# Fitting a minibinder to the strands of a DUF2218 protein

An exposed β-sheet offers a binder little depth in which to bury a side chain. On this DUF2218 domain-containing protein from Rhizobiaceae, nonpolar groups also lie among acids and bases, so a partner has to cover them without stranding a charge away from water.

Target sequence: MREGATLFLTENGGKYLLQLCKHFAHKIAVEQVDDCAELRFSCGTGYLKSAPDGLHIRVVSADDADLAKTKHVIEGHLLRFAFRENAGPLHWTDF

Starting binder: RVRLASVEIAPVGGNVAYVRARLAGDPRRRLVFFLRRDPSSGDYEISVWQLSRKRRSEVTVRVRSARGIRRAVRRAARRLLR

In silico complex, binder last:
């Protein structure tokens, strides 16, 4: 198993968590409880937590290729939702 | 009775990092911690949360220095899994 983590610094972490959950709810298994969410893609699982400093994202996949796909799908949608913040690519740290 | 097999720290930026801990005796059990350095005190806060179908649980532990982080992670894991 491979893992990666990132933090999207924003005042709107809760908003983006909800948008991600809403967007994916019709496509994959989504679980949300309070400020936490789990998105289960075929390529991997995303674990999200909103906090005052932003949106914390952890991803877990079987191998490096699937990990990259899981990062890409989450990051791509997040940055689209957060277009007005002019954010660049997220910085992922792998384990 | 919580023993840690490994603890890995992954800085994210600013005063925050993620900490991944693996439990001894069950390599599939792992916990991800949030590590924050409090800029006012310089202390470190380690928090852990767990999401399950039935509940969300969260524990926070503070330590004065980076050298205490591993011990604090063990304490937080023990409290979460109680």
């Amino acid at each position: 198993m491979r893992e990666g983590a990132t933090l999207f610094l924003t005042e709107n972490g809760g908003k983006y968590l909800l948008q991600l959950c809403k967007h994916f709810a019709h496509k994959i298994a989504v679980e949300q409880v309070d400020d936490c969410a789990e998105l289960r893609f075929s390529c991997g699982t995303g674990y999200l937590k909103s906090a005052p400093d932003g949106l914390h994202i952890r991803v877990v996949s079987a191998d490096d290729a699937d990990l990259a796909k899981t990062k890409h799908v989450i990051e791509g949608h997040l940055l689209r939702f957060a277009f007005r913040e002019n954010a660049g690519p997220l910085h992922w740290t792998d384990f | 009775r919580v023993r840690l097999a490994s603890v890995e720290i992954a800085p994210v930026g600013g005063n925050v990092a993620y900490v991944r801990a693996r439990l001894a005796g069950d390599p599939r059990r792992r916990l991800v911690f949030f590590l924050r350095r409090d800029p006012s005190s310089g202390d470190y806060e380690i928090s852990v949360w767990q999401l399950s179908r039935k509940r969300r649980s969260e524990v926070t532990v503070r330590v004065r220095s980076a050298r205490g982080i591993r011990r604090a992670v063990r304490r937080a894991a023990r409290r979460l899994l109680r």

At the start, binder Tyr18, Val32 and Phe34 lay over the region around target His56 and Arg58. Binder Trp49 and Leu51 covered the patch around target Cys36, while binder Arg20 and Arg30 paired with target Glu3. All structures and binding effects here were computed, not measured.

## 1. E58H

Let's begin with E58H, which was predicted to hurt binding. Binder Glu58, on strand 5, only grazed target Lys49. Its negative charge may have been useful there, but the mutant could not be placed reliably enough to tell.

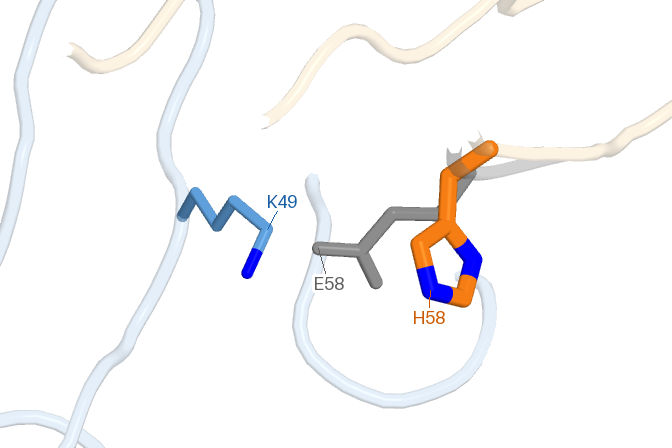
E58H laid onto the earlier pose near target Lys49, with old side chain gray, new orange and target blue. Only one of the repeated predictions is pictured each time, with dashes for its possible hydrogen bonds; only those that persist from model to model count as bonds in the text.

## 2. I9V+W49F

The complex bearing I9V+W49F was likely looser than with the current lead. Binder Ile9, on strand 1, had no lasting contact, whereas Trp49, on strand 4, rested on target Cys36 and Lys49. The smaller ring is the natural suspect, although the new pose was uncertain.

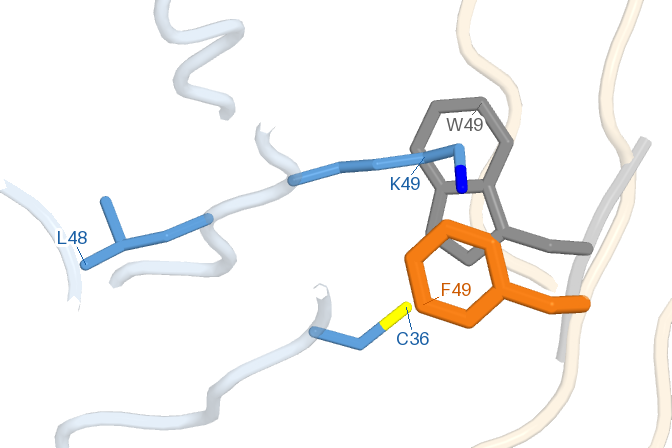
W49F with target Cys36, Leu48 and Lys49.

## 3. V16I+Y18L+E58Y

The predicted effect of V16I+Y18L+E58Y on binding was detrimental. Binder Tyr18, on strand 2, had touched target Ala5 and Phe95 and hydrogen-bonded to His56; the other two positions were peripheral. Leucine cannot make that bond, but without a dependable pose the cause stayed open.

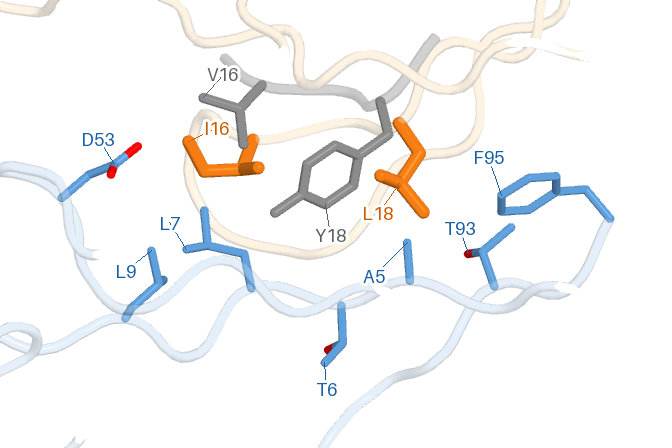
Y18L and V16I with target Ala5, Leu7, Asp53 and Phe95.

## 4. R30I+R71A

Consider R30I+R71A, which was expected to weaken binding. Isoleucine on strand 3 could not keep the salt bridge to target Glu3, while binder Arg71, in the helix, had no steady partner to lose. No clear pose emerged to separate their effects.

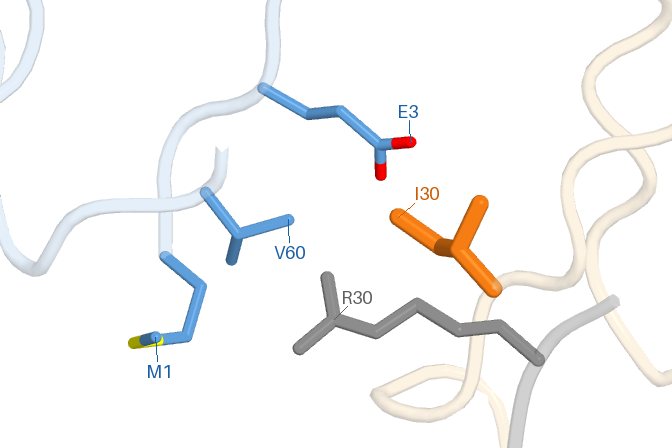
R30I with target Met1, Glu3 and Val60.

## 5. L51Y+E58D

With L51Y+E58D, the modelled complex was looser and its geometry unsettled. Binder Leu51, on strand 4, had fitted against target Val33, Cys36 and Ala37. Tyrosine may be too bulky for that patch, or the shorter aspartate may reach less well toward target Lys49.

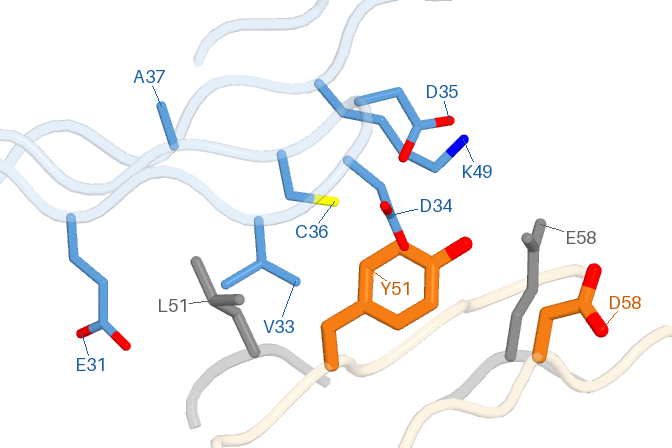
L51Y+E58D laid onto the earlier pose, with target Val33, Cys36, Ala37 and Lys49.

## 6. E8G+V12Y

The computed effect of E8G+V12Y was unfavorable. On strand 1, binder Glu8 had leaned on target Phe95, and binder Val12 on target Thr6 and Leu7. Glycine can loosen a strand and tyrosine needs more room, but there was no trustworthy pose to check either idea.

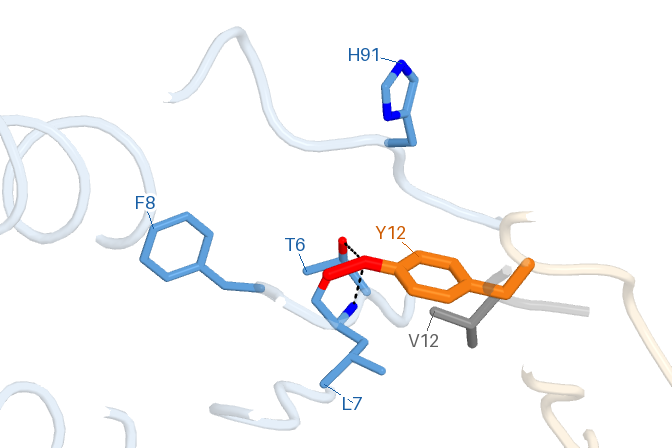
V12Y with target Thr6, Leu7, Phe8 and His91.

## 7. R20G

Now take R20G, which was predicted to help binding and became the current lead. Binder Arg20, on strand 2, had bridged to target Glu3 and pressed on Phe95; glycine merely brushed that ring. Binder Pro11 also lost its backbone hydrogen bond to target Thr93.

In exchange, binder Tyr18 gained packing and a hydrogen bond to the backbone of target Thr6, and binder Arg30 settled against target Phe95. Removing a long side chain may have let its neighbors seat better.

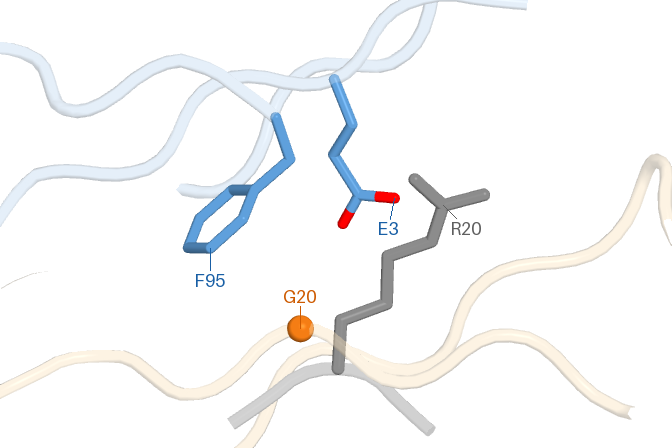
R20G with target Glu3 and Phe95.

## 8. W49I

The complex bearing W49I was likely far looser than with the current lead. There, binder Trp49 spanned target Cys36, Tyr47, Leu48 and Lys49 and made a backbone hydrogen bond to Arg58. The mutant had no convincing pose; presumably isoleucine could not cover as much sheet as the broad indole.

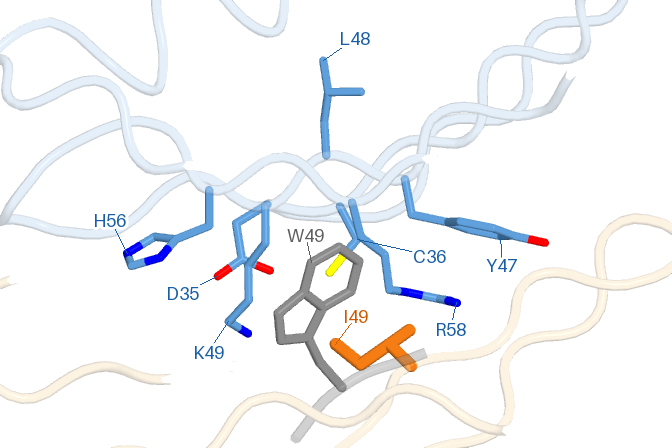
W49I with target Cys36, Tyr47, Leu48, Lys49 and Arg58.

## 9. A10G+R30H

The effect of A10G+R30H on modelled binding was detrimental. Binder Gly10 lost alanine's contacts with target Thr93 and Phe95. Binder His30 lay against target Tyr47 and Val60 instead of Phe95, and binder Val32 also left target Glu3 and Phe95. The binder seemed to have shifted, with new contacts that did not repay those lost.

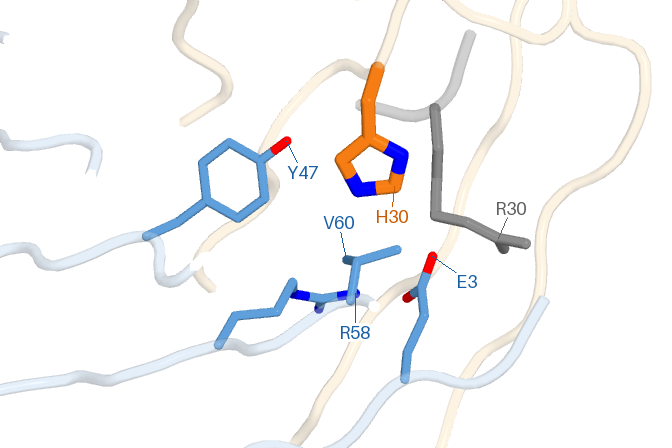
R30H, the old binder laid onto the new pose, with target Glu3, Tyr47, Arg58 and Val60.

## 10. V16H+Y18I+V32I

Let's turn to V16H+Y18I+V32I, which was predicted to help binding greatly and was carried forward. On strand 2, where valine had made no steady contact, binder His16 reached target Leu7 and Leu9 and hydrogen-bonded to Asp53. An imidazole suits such a mixed spot, offering both a flat face and polar nitrogens.

Binder Ile18 gave up tyrosine's hydrogen bonds but still covered target Ala5, Thr6 and Phe95, and binder Ile32 kept valine's partners, target Glu3, Arg58 and Phe95. Histidine made the most visible gain, but the credit belongs to the set.

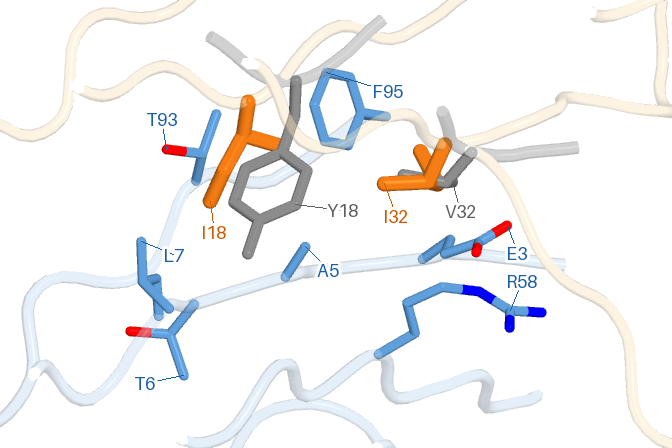
Y18I and V32I with target Glu3, Ala5, Thr6, Arg58 and Phe95.

## 11. K54M

With K54M, the complex was likely about as tight as with the current lead, so lysine stayed. This binder loop position lost its packing against target Glu31 but kept the backbone hydrogen bond to it, suggesting that the side chain contributed little.

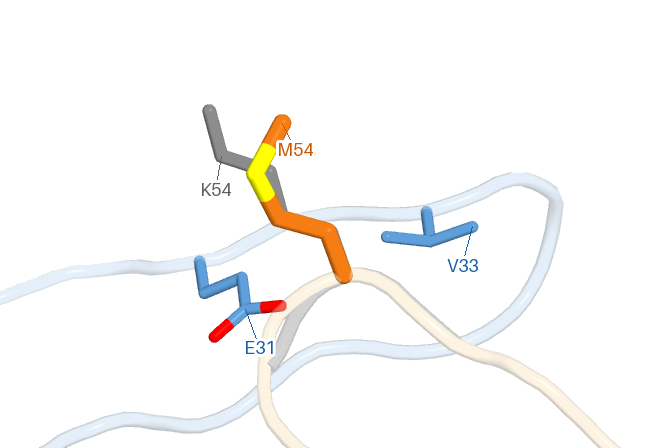
K54M with target Glu31 and Val33.

## 12. I18M+R56N+E58A

The predicted effect of I18M+R56N+E58A was strongly detrimental. Binder Met18 lost touch with target Phe95. On strand 5, binder Asn56 kept only target Cys36, giving up Val33, Asp34 and the salt bridge to Asp35, while binder Ala58 lost the bridge that glutamate had by now formed with target Lys49. These losses may have added up.

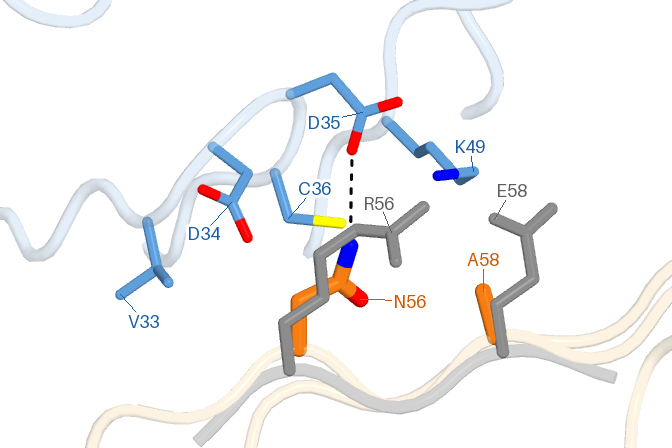
R56N and E58A with target Val33, Asp34, Asp35, Cys36 and Lys49.

## 13. A10F+H16G+I32V

Next came A10F+H16G+I32V, expected to hurt binding badly. Glycine removed the binder ring that met target Leu7, Leu9 and Asp53, phenylalanine added bulk where alanine had touched target Thr93, and binder position 32 reverted to valine. The pose was too uncertain to apportion blame.

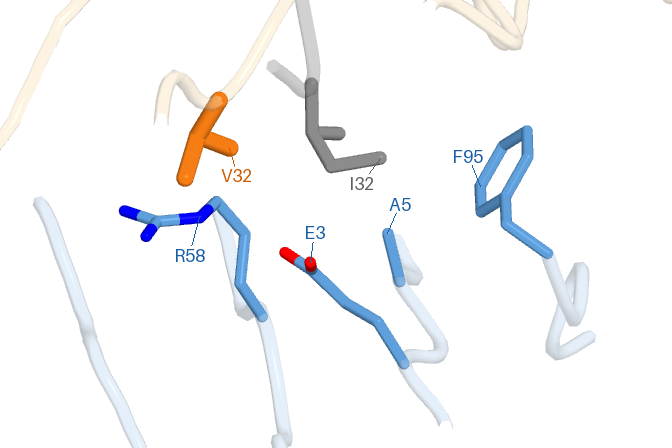
I32V laid onto the earlier pose, with target Glu3, Ala5, Arg58 and Phe95.

## 14. V12Q+K54R

The complex bearing V12Q+K54R was likely tighter, and this mutant became the current lead. Binder Val12 no longer had a steady partner, but glutamine hydrogen-bonded to target Thr93 and the backbone of His91. Binder Arg54 simply kept lysine's contacts with target Glu31. The longer, polar amide is a plausible explanation, though it was never tested alone.

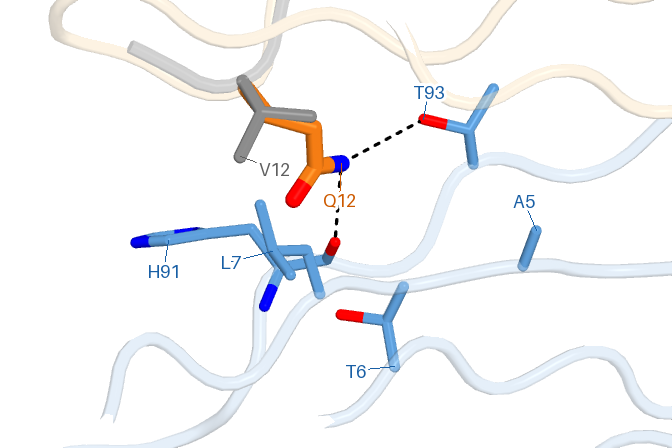
V12Q with target Thr6, Leu7, His91 and Thr93.

## 15. I18M+F34L+E58L

The computed effect of I18M+F34L+E58L was severely unfavorable, and no reliable pose emerged. Binder Phe34, on strand 3, had lain against target His56 and Arg58, flat groups that suit an aromatic neighbor. That ring went, along with the acid facing target Lys49 and the branched side chain over target Ala5; any could have mattered.

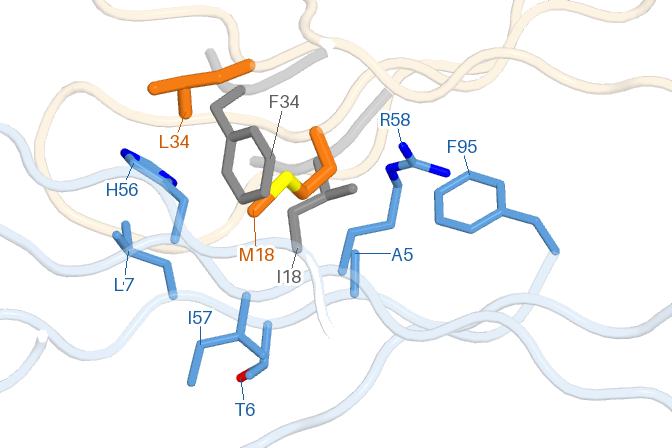
I18M and F34L with target Ala5, His56, Arg58 and Phe95.

## 16. R30L+S47T

Let's look at R30L+S47T, which was predicted to help binding and was kept. Binder Leu30 touched target Glu3 as well as Phe95, while binder Thr47, on strand 4, lost serine's faint contact with target His56. Nearby, binder Ile32 gained target Ala5, and binder Trp49 hydrogen-bonded to target His56.

Leucine's fit or threonine's preference for strands may have helped. The earlier mutant containing R30I differed in side-chain shape and companion substitution, and it arose when Arg30 still had a salt bridge to lose.

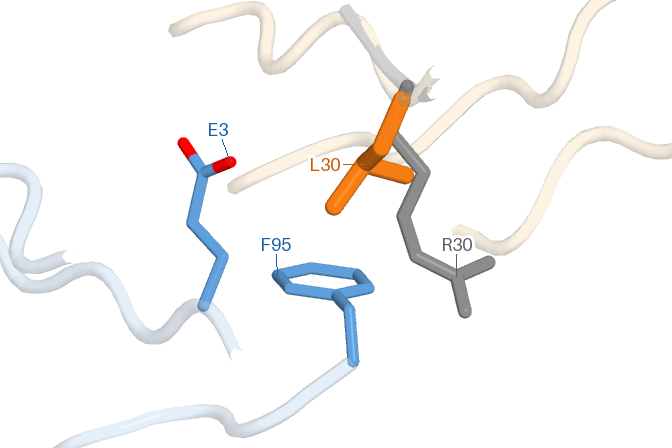
R30L with target Glu3 and Phe95.

## 17. F34Q+L51Q

With F34Q+L51Q, the modelled complex was far looser. Binder Gln34 hydrogen-bonded to target His56 but lost Arg58, and binder Gln51 kept target Val33 and Cys36 but lost Ala37 and Glu38. Binder Trp49 also lost its hydrogen bond to target His56. New polar contacts, including a salt bridge from binder Arg53 to target Glu31, apparently could not replace the nonpolar packing.

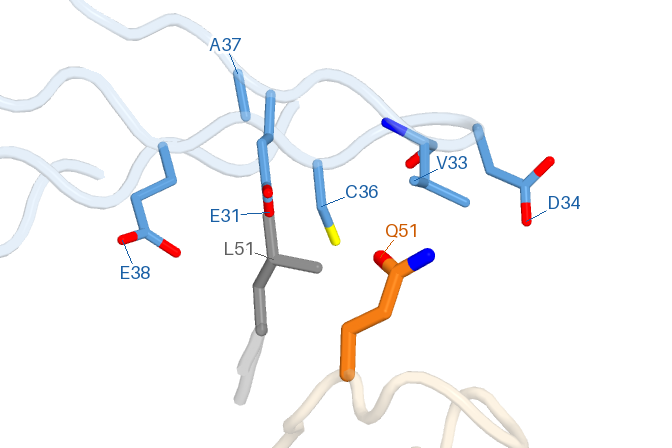
L51Q with target Val33, Cys36, Ala37 and Glu38.

## 18. V19P+R22N

The predicted effect of V19P+R22N was strongly detrimental, leaving the pose unresolved. Both binder residues, on strand 2, had only skimmed target Phe95, so contacts explain little. Proline lacks a backbone amide hydrogen and may have disrupted the binder's own sheet.

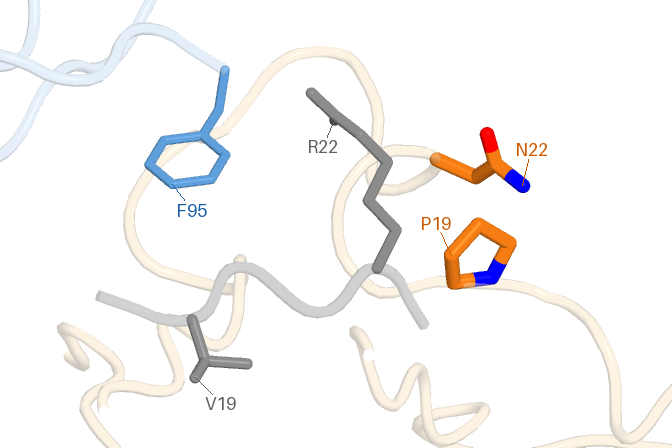
V19P+R22N laid onto the earlier pose, with target Phe95.

## 19. E8R+R56V

Consider E8R+R56V, which left predicted binding about the same and was not kept. Where glutamate had grazed target Phe95, binder Arg8 rested on it and hydrogen-bonded to the backbone of target Asp94. Binder Val56 retained target Val33 and Cys36 but lost Asp34, the bridge to Asp35 and a like-charge approach to Lys49. Gains and losses may have cancelled.

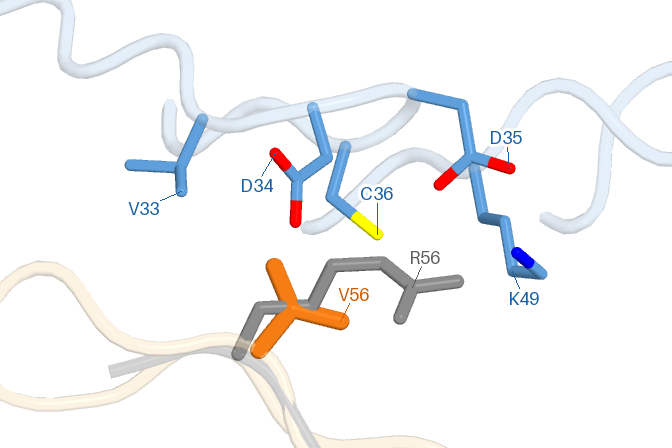
R56V with target Val33, Asp34, Asp35, Cys36 and Lys49.

## What this target wants

The best design carried V12Q+V16H+Y18I+R20G+R30L+V32I+S47T+K54R. It had a confidently modelled interface and was predicted to bind far better than the starting binder.

Final binder: RVRLASVEIAPQGGNHAIVGARLAGDPRRLLIFFLRRDPSSGDYEITVWQLSRRRRSEVTVRVRSARGIRRAVRRAARRLLR

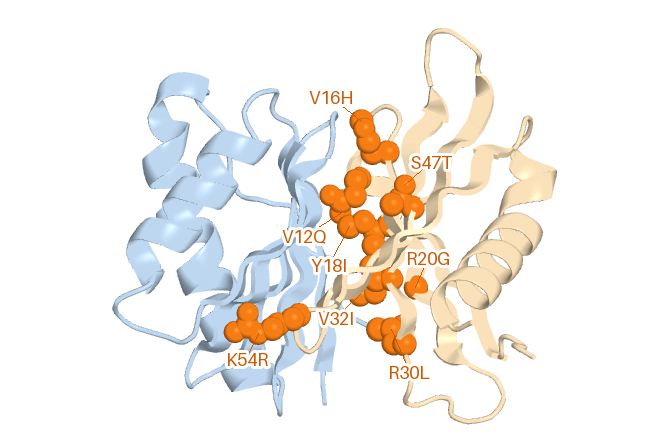
The final complex, target pale blue and binder pale orange, with side chains that differ from the start as orange spheres.

The predictions favored a largely nonpolar binder face. Ile18, Leu30 and Ile32 supplied branched side chains around target Phe95, and Phe34 laid a ring against target His56 and Arg58. Binder Trp49 spread its indole from target Cys36 to His56, while binder Leu51 covered the patch around target Val33 and Ala37.

At the rim they favored polar partners: binder His16 for target Asp53, binder Gln12 for the backbone of target His91, and binder Glu58 for target Lys49. Single substitutions supported only Gly20, Trp49 and Glu58 in the binder, so the other preferences were inferred from combinations and contacts.

The predictions argued against shrinking the binder's Trp49 or Phe34, making its positions 34 and 51 polar together, or putting proline in a strand. They also favored judging a salt bridge by its surroundings, since the binder fared better with no side chain at position 20 than with an arginine paired to target Glu3.